Scientist: The target is a YceI-like lipid/polyisoprenoid-binding protein from Pseudomonadota: MSPKLFLILATLTFLVSAQQQPSLGHLNKALLKNYSFVERSLDPTGLKIEESRGEILFNAAGFTVNISTPFKERYEVTQERVTILDIDLNQSRIINLEDVDSIFIKALLNGIDDQSPNYEVSLTQPNILTLRPIDNSSNIDFIFNKEILGAIRYKDNLQIEHSIELTEL

The starting nanobody, numbered sequentially rather than by an antibody scheme, is: QVQLVESGGGLVQAGGSLRLSCAASGYTDLISYTGWYRQAPGKERELVAGIFIRSGSTYYADSVKGRFTISRDNAKNTVYLQMNSLKPEDTAVYYCAAQIPFLLGLSYWGQGTQVTVSS

The predicted pose of the binder on its target:
Amino acid sequence: MSPKLFLILATLTFLVSAQQQPSLGHLNKALLKNYSFVERSLDPTGLKIEESRGEILFNAAGFTVNISTPFKERYEVTQERVTILDIDLNQSRIINLEDVDSIFIKALLNGIDDQSPNYEVSLTQPNILTLRPIDNSSNIDFIFNKEILGAIRYKDNLQIEHSIELTEL
Amino acid sequence: QVQLVESGGGLVQAGGSLRLSCAASGYTDLISYTGWYRQAPGKERELVAGIFIRSGSTYYADSVKGRFTISRDNAKNTVYLQMNSLKPEDTAVYYCAAQIPFLLGLSYWGQGTQVTVSS
Repeated sequence: MSPKLFLILATLTFLVSAQQQPSLGHLNKALLKNYSFVERSLDPTGLKIEESRGEILFNAAGFTVNISTPFKERYEVTQERVTILDIDLNQSRIINLEDVDSIFIKALLNGIDDQSPNYEVSLTQPNILTLRPIDNSSNIDFIFNKEILGAIRYKDNLQIEHSIELTEL
Repeated sequence: QVQLVESGGGLVQAGGSLRLSCAASGYTDLISYTGWYRQAPGKERELVAGIFIRSGSTYYADSVKGRFTISRDNAKNTVYLQMNSLKPEDTAVYYCAAQIPFLLGLSYWGQGTQVTVSS
């Protein structure tokens, strides 16, 4: 194999590898799509405690979560408020978003900005973009299959790990 | 807003029992999960027991399985931790914490109640 042919193969391999890495642009576009999901709550040892299934619908105004199992619930999150609807019990509640102190919610609502003073974003593995809050709350992992967002993982401040597996609708 | 008030702590001899209570007020219909946590001096806060309110699914740390029982009284918006066969190693400040829908990451903590188990 000639030195020129080897150099061309090496550069092609490098370009293909770079195209498979998720970018902040891929993440922010993914947060404008619709998904079915499976969420699993895990104890500190990694054993499943509970599972829920439903849809998560992202758009520029916010996001909506429709839980179908084990109980039917709807969560509507906007810049102004969170509306919580327990469909099985036909009950609702509204919480002002200003009363919700969560970097996770703000990232999902506003998209992710690498210039934010509130968190850092980095590629912690070839397929994982990690949001690290400055306030030392737990990291949020956005896990990709190539350019497609496949999962979100984070540990809440109650030490419950949440694994949300997403399938694009 | 959710407020949590723990009670039932105190001094007890090894082998004894205590029942802790976590009374919730405010937006209690939104609580999806309640857990008991403990922090001994110089240690990290650890999850001891938890309950998912609607399903009734429970969790226990290995160190307390068979000795502690978490339960709930829906009518009183109160979660209990029955602690039996207490050991000196169970000495800690015990906290309850509640979660309003886990996707929102909202959690509330009580101020804690001291449990001291003497040898």

How does it sit?

Colleague: Every structure and binding verdict here comes from computation, not experiment. The binder's CDR3 lays hydrophobic residues against the target's Val65, Tyr75, Val82 and Val100, while its Tyr33, Tyr37, Ala97 and Trp109 surround target Leu158. CDR1 meets target Arg93, and CDR2 lies by target Glu50 and Phe71.

Scientist: Does Q99L, in CDR3, make it a weaker binder?

Colleague: Yes, it is predicted to be weaker. Leucine still touches target Leu158 but cannot make glutamine's hydrogen bond to target Asp156, which probably explains the drop.

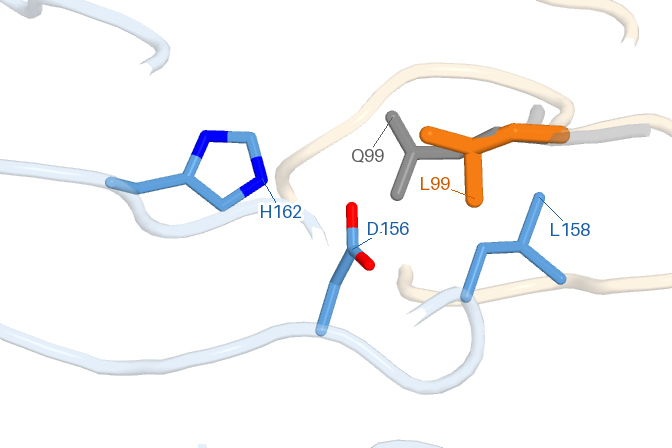
Q99L beside target Asp156, Leu158 and His162, with the old side chain gray, the new one orange and target residues blue. Dashes in these pictures mark polar contacts in a single prediction; the discussion ignores those that don't recur across predictions.

Scientist: How does R54D, in CDR2, affect the bound state?

Colleague: The modelled complex is destabilised. Arginine forms salt bridges with the target's Glu73, Asp86 and Asp88. Aspartate keeps only the contact with target Phe71, and its negative charge likely suits that acidic patch poorly.

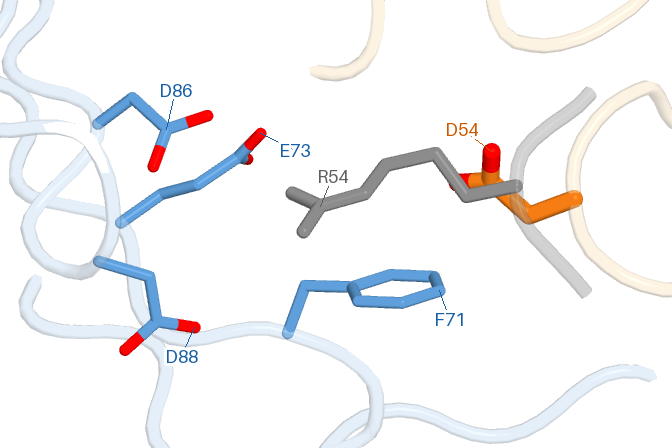
R54D with target Phe71, Glu73, Asp86 and Asp88.

Scientist: Which way do Q99L, L106I and S107D together shift affinity?

Colleague: Upward, in the prediction, so this candidate becomes the current lead. Within CDR3, Ile106 keeps target Val100 and adds Ile105, extending the hydrophobic contact. Asp107 retains serine's hydrogen bond to target Asn157 and also packs against it. Leu99 rests on target Asp156, while binder Asp29 loses its salt bridge to Arg93. Since Q99L alone ranks worse, the gain presumably needs one or both of its partners.

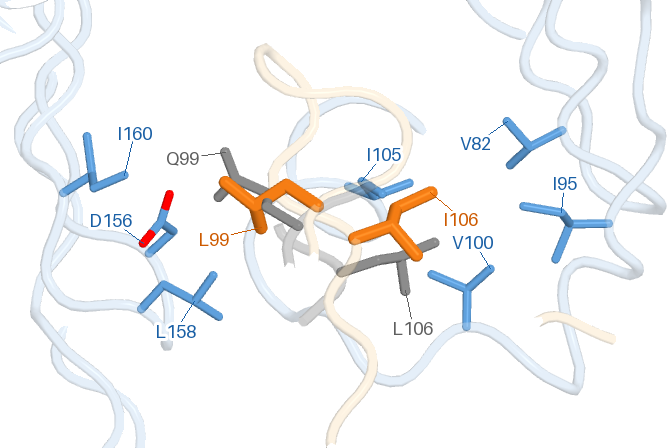
Q99L and L106I among target Val100, Ile105, Asp156 and Leu158.

Scientist: After G105W, in CDR3, does binding go down?

Colleague: Yes, predicted binding falls. Glycine only grazes target Tyr154, whereas tryptophan lies against both it and Phe104. However, binder Ile106 loses target Ile105, so the bulky ring may be displacing the loop.

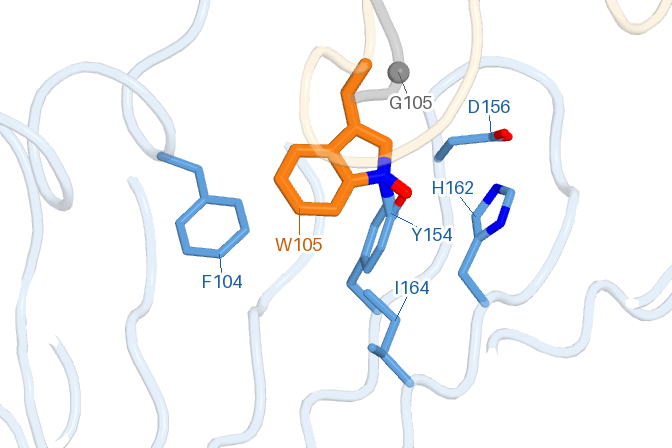
G105W near target Phe104, Tyr154 and Asp156.

Scientist: Is combining L30E, F52Y and R54Q a gain in affinity?

Colleague: No, computed affinity drops. Glu30 in CDR1 turns leucine's contact with target Arg93 into a salt bridge, and Tyr52 in CDR2 meets target Glu50 as phenylalanine does. Gln54 gains target Pro70 but gives up the salt bridge to Glu73. That loss would fit R54D, though no substitution is isolated here.

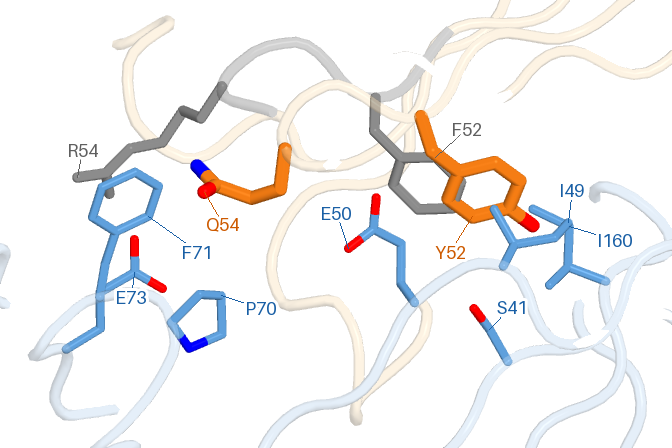
F52Y and R54Q near target Glu50, Pro70, Phe71 and Glu73.

Scientist: Weaker or stronger with F102M, in CDR3?

Colleague: Stronger, by prediction, and it joins the current lead. Phenylalanine rests on target Glu39; methionine instead contacts Ser41 and His162, with a backbone hydrogen bond to the latter. Binder Gly105 also gains a backbone hydrogen bond to target Tyr154. A flexible side chain may let the loop settle better against these strands.

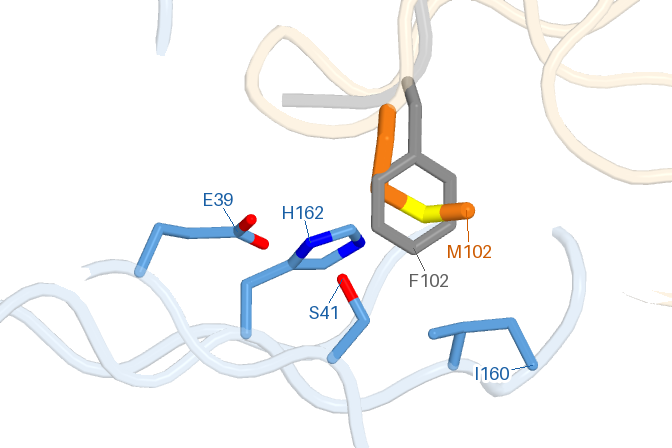
F102M with target Glu39, Ser41 and His162.

Scientist: Would L103F, next door, weaken binding?

Colleague: It is predicted to be about equivalent, so leucine stays. Both residues contact the target's Phe37, Glu39, Val65 and Ile164 and hydrogen-bond to Tyr154 through the backbone. The ring also reaches target Ile56, but binder Gly105 loses its hydrogen bond, perhaps cancelling the benefit.

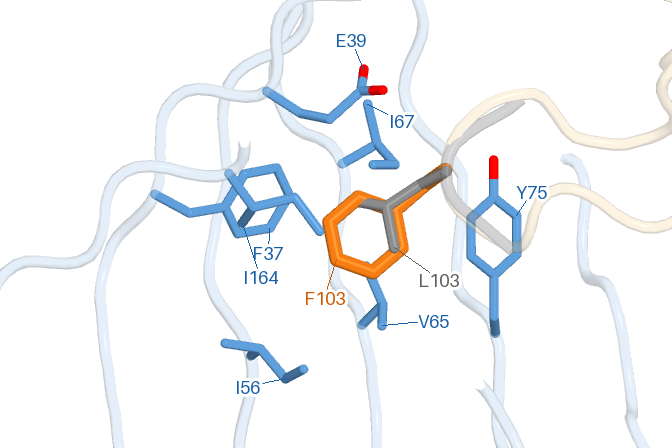
L103F among target Phe37, Ile56, Val65 and Ile164.

Scientist: What does L99V do to the bound state?

Colleague: It destabilises the modelled complex. In the current lead, leucine spans the target's Asp156, Leu158 and Ile160. Valine touches only Leu158, so it seems too short to fill the site.

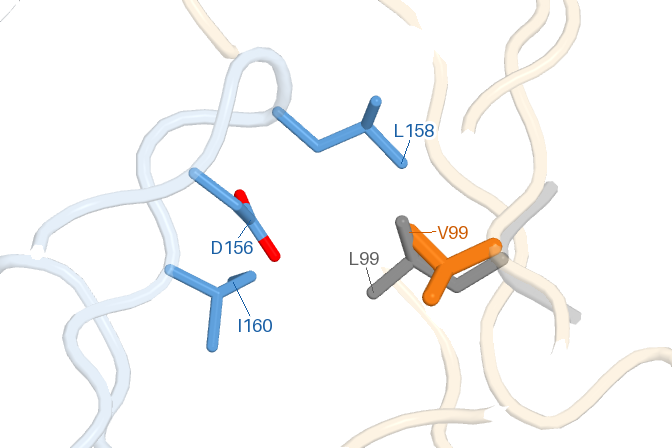
L99V with target Asp156, Leu158 and Ile160.

Scientist: Where does affinity go with Y33F, S55D and L99K?

Colleague: Sharply downward in the prediction, and the binder shifts position. Phe33 in CDR1 trades the target's Leu158 and Ile160 for Pro44. Asp55 in CDR2 loses serine's hydrogen bond to target Glu50, while Lys99 leaves Asp156 and Ile160 and forms a salt bridge with Glu50. Disturbing the packing around Ile160 may be costly, but the three effects cannot be separated.

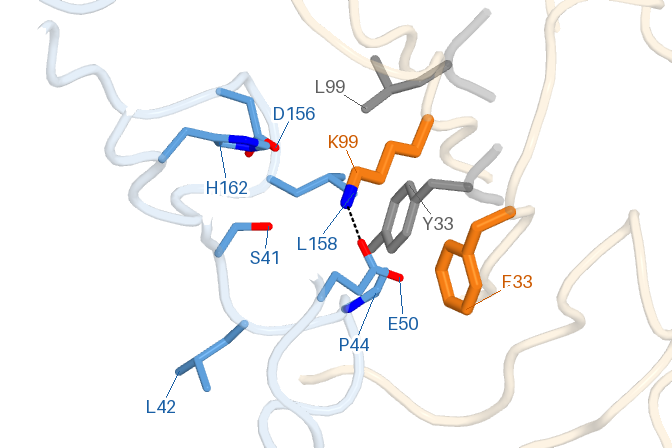
L99K and Y33F near target Pro44, Glu50, Asp156 and Leu158.

Scientist: Does binding fall after F52N, A97I and I100L?

Colleague: Yes, the predicted fall is large, and no reliable binding arrangement emerges. In the current lead, Phe52 covers target Glu50 and Ile160; in CDR3, Ala97 meets target Leu158 and Ile100 brushes Ile84. Losing the ring or crowding Leu158 could be responsible, but there are no dependable new contacts to judge by.

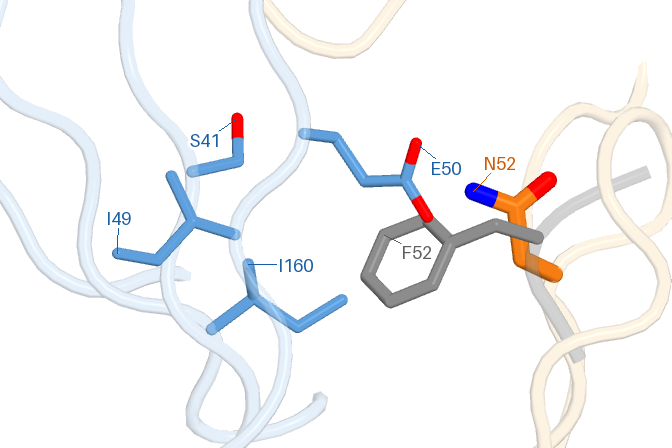
F52N near target Ile49, Glu50 and Ile160.

Scientist: Do L30V, S55Y and G105D improve affinity?

Colleague: No, expected affinity is far lower, and the model cannot place this candidate with confidence. The original Leu30 touches target Ile84 and Asp86, Ser55 hydrogen-bonds to Glu50, and Gly105 to Tyr154. An aspartate near target Asp156 might be repelled, though that is conjecture.

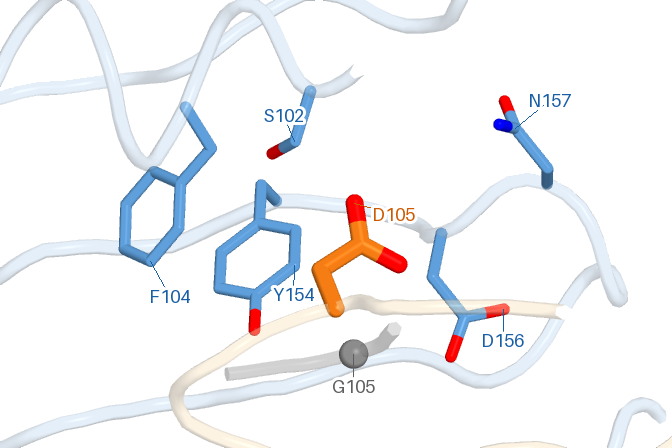
G105D near target Phe104, Tyr154 and Asp156.

Scientist: Stronger or weaker with F52L, S55A and G105F?

Colleague: Weaker, as modelled. Leu52 loses target Ile160, and Ala55 cannot make serine's hydrogen bond to target Glu50. Phe105 swaps glycine's backbone hydrogen bond for contacts with the target's Phe104, Tyr154, Asp156 and His162. Either the CDR2 losses or the added bulk could outweigh that packing.

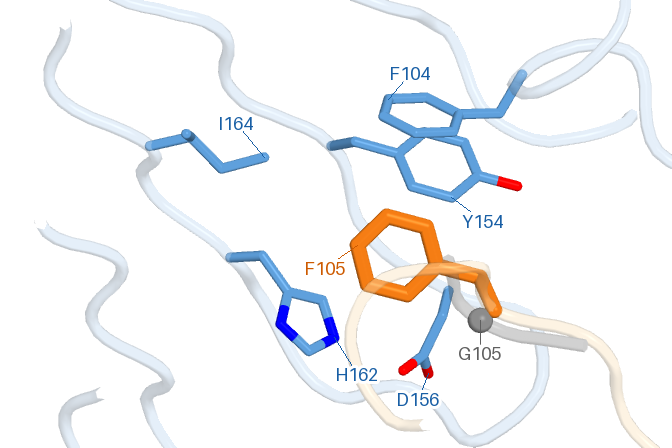
G105F among target Phe104, Tyr154, Asp156 and His162.

Scientist: Does G105N alone make a weaker binder?

Colleague: Yes, weaker in the prediction. Asparagine touches target Asp156, but the backbone hydrogen bond to Tyr154 disappears. Its polar side chain may gain too little there to pay for shedding water.

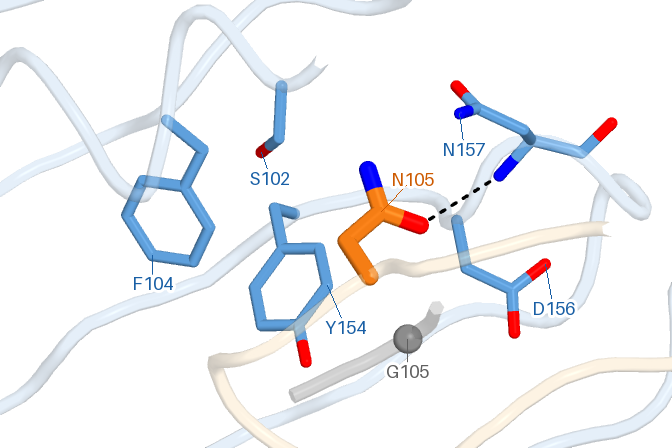
G105N near target Tyr154, Asp156 and Asn157.

Scientist: And how does L30S affect the bound state?

Colleague: Its computed stability is about the same, so the current lead stands. Serine gives up target Asp86 and hardly reaches Ile84, suggesting that leucine's contacts contribute little.

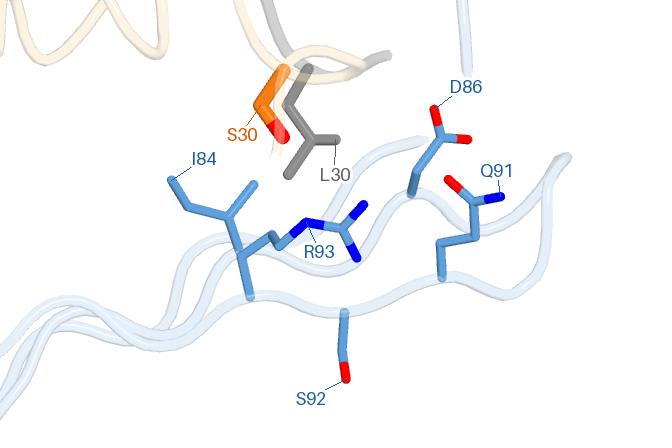
L30S with target Ile84, Asp86 and Arg93.

Scientist: In which direction does G105A move affinity?

Colleague: Upward, by prediction, and it is kept. Glycine's backbone hydrogen bond goes, but alanine packs against both target Tyr154 and Asp156. A methyl group plausibly fills a gap that suits larger side chains less well. Binder Asp29 also regains its salt bridge to target Arg93, though that happens in weaker candidates too.

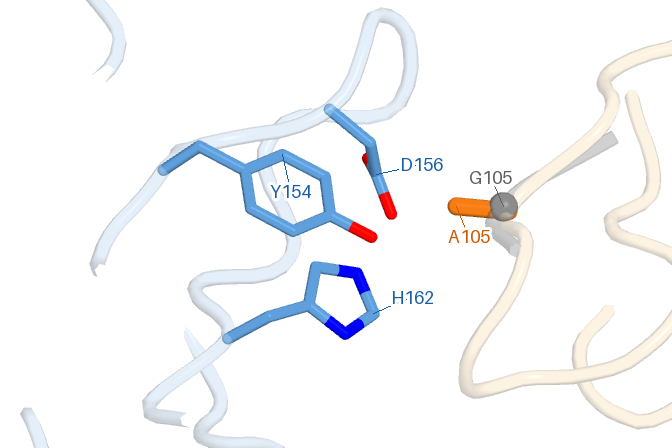
G105A with target Tyr154, Asp156 and His162.

Scientist: Which design is best overall?

Colleague: The one carrying Q99L, F102M, G105A, L106I and S107D, which ranks far above the start and has a confidently predicted interface: QVQLVESGGGLVQAGGSLRLSCAASGYTDLISYTGWYRQAPGKERELVAGIFIRSGSTYYADSVKGRFTISRDNAKNTVYLQMNSLKPEDTAVYYCAALIPMLLAIDYWGQGTQVTVSS

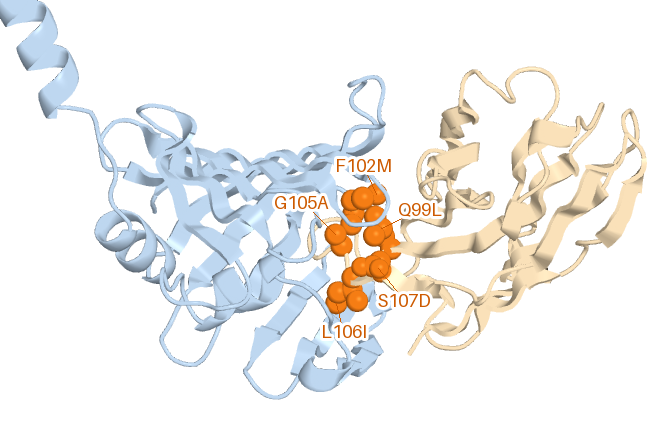
The final complex, with the target pale blue, the binder pale orange and side chains that differ from the start as orange spheres.

Scientist: So what does this target want from a binder?

Colleague: The predictions favor a largely hydrophobic CDR3 with carefully sized side chains. At binder position 99, leucine spans target Asp156, Leu158 and Ile160 better than valine, though it appears in an improved design only alongside Ile106 and Asp107. Those meet target Val100, Ile105 and Asn157. Position 102 prefers methionine to phenylalanine against target His162, position 103 accepts leucine or phenylalanine by Phe37 and Val65, and position 105 does best with alanine against Tyr154.

Outside CDR3, they favor keeping the binder's Tyr33, Tyr37 and Trp109 around target Leu158, and Phe52, Arg54 and Ser55 near Glu50, although most of these are never varied alone. Position 30 tolerates serine. They disfavor an acid at 54, a shortened side chain at 99, and bulky or polar residues at 105, even when these add contacts.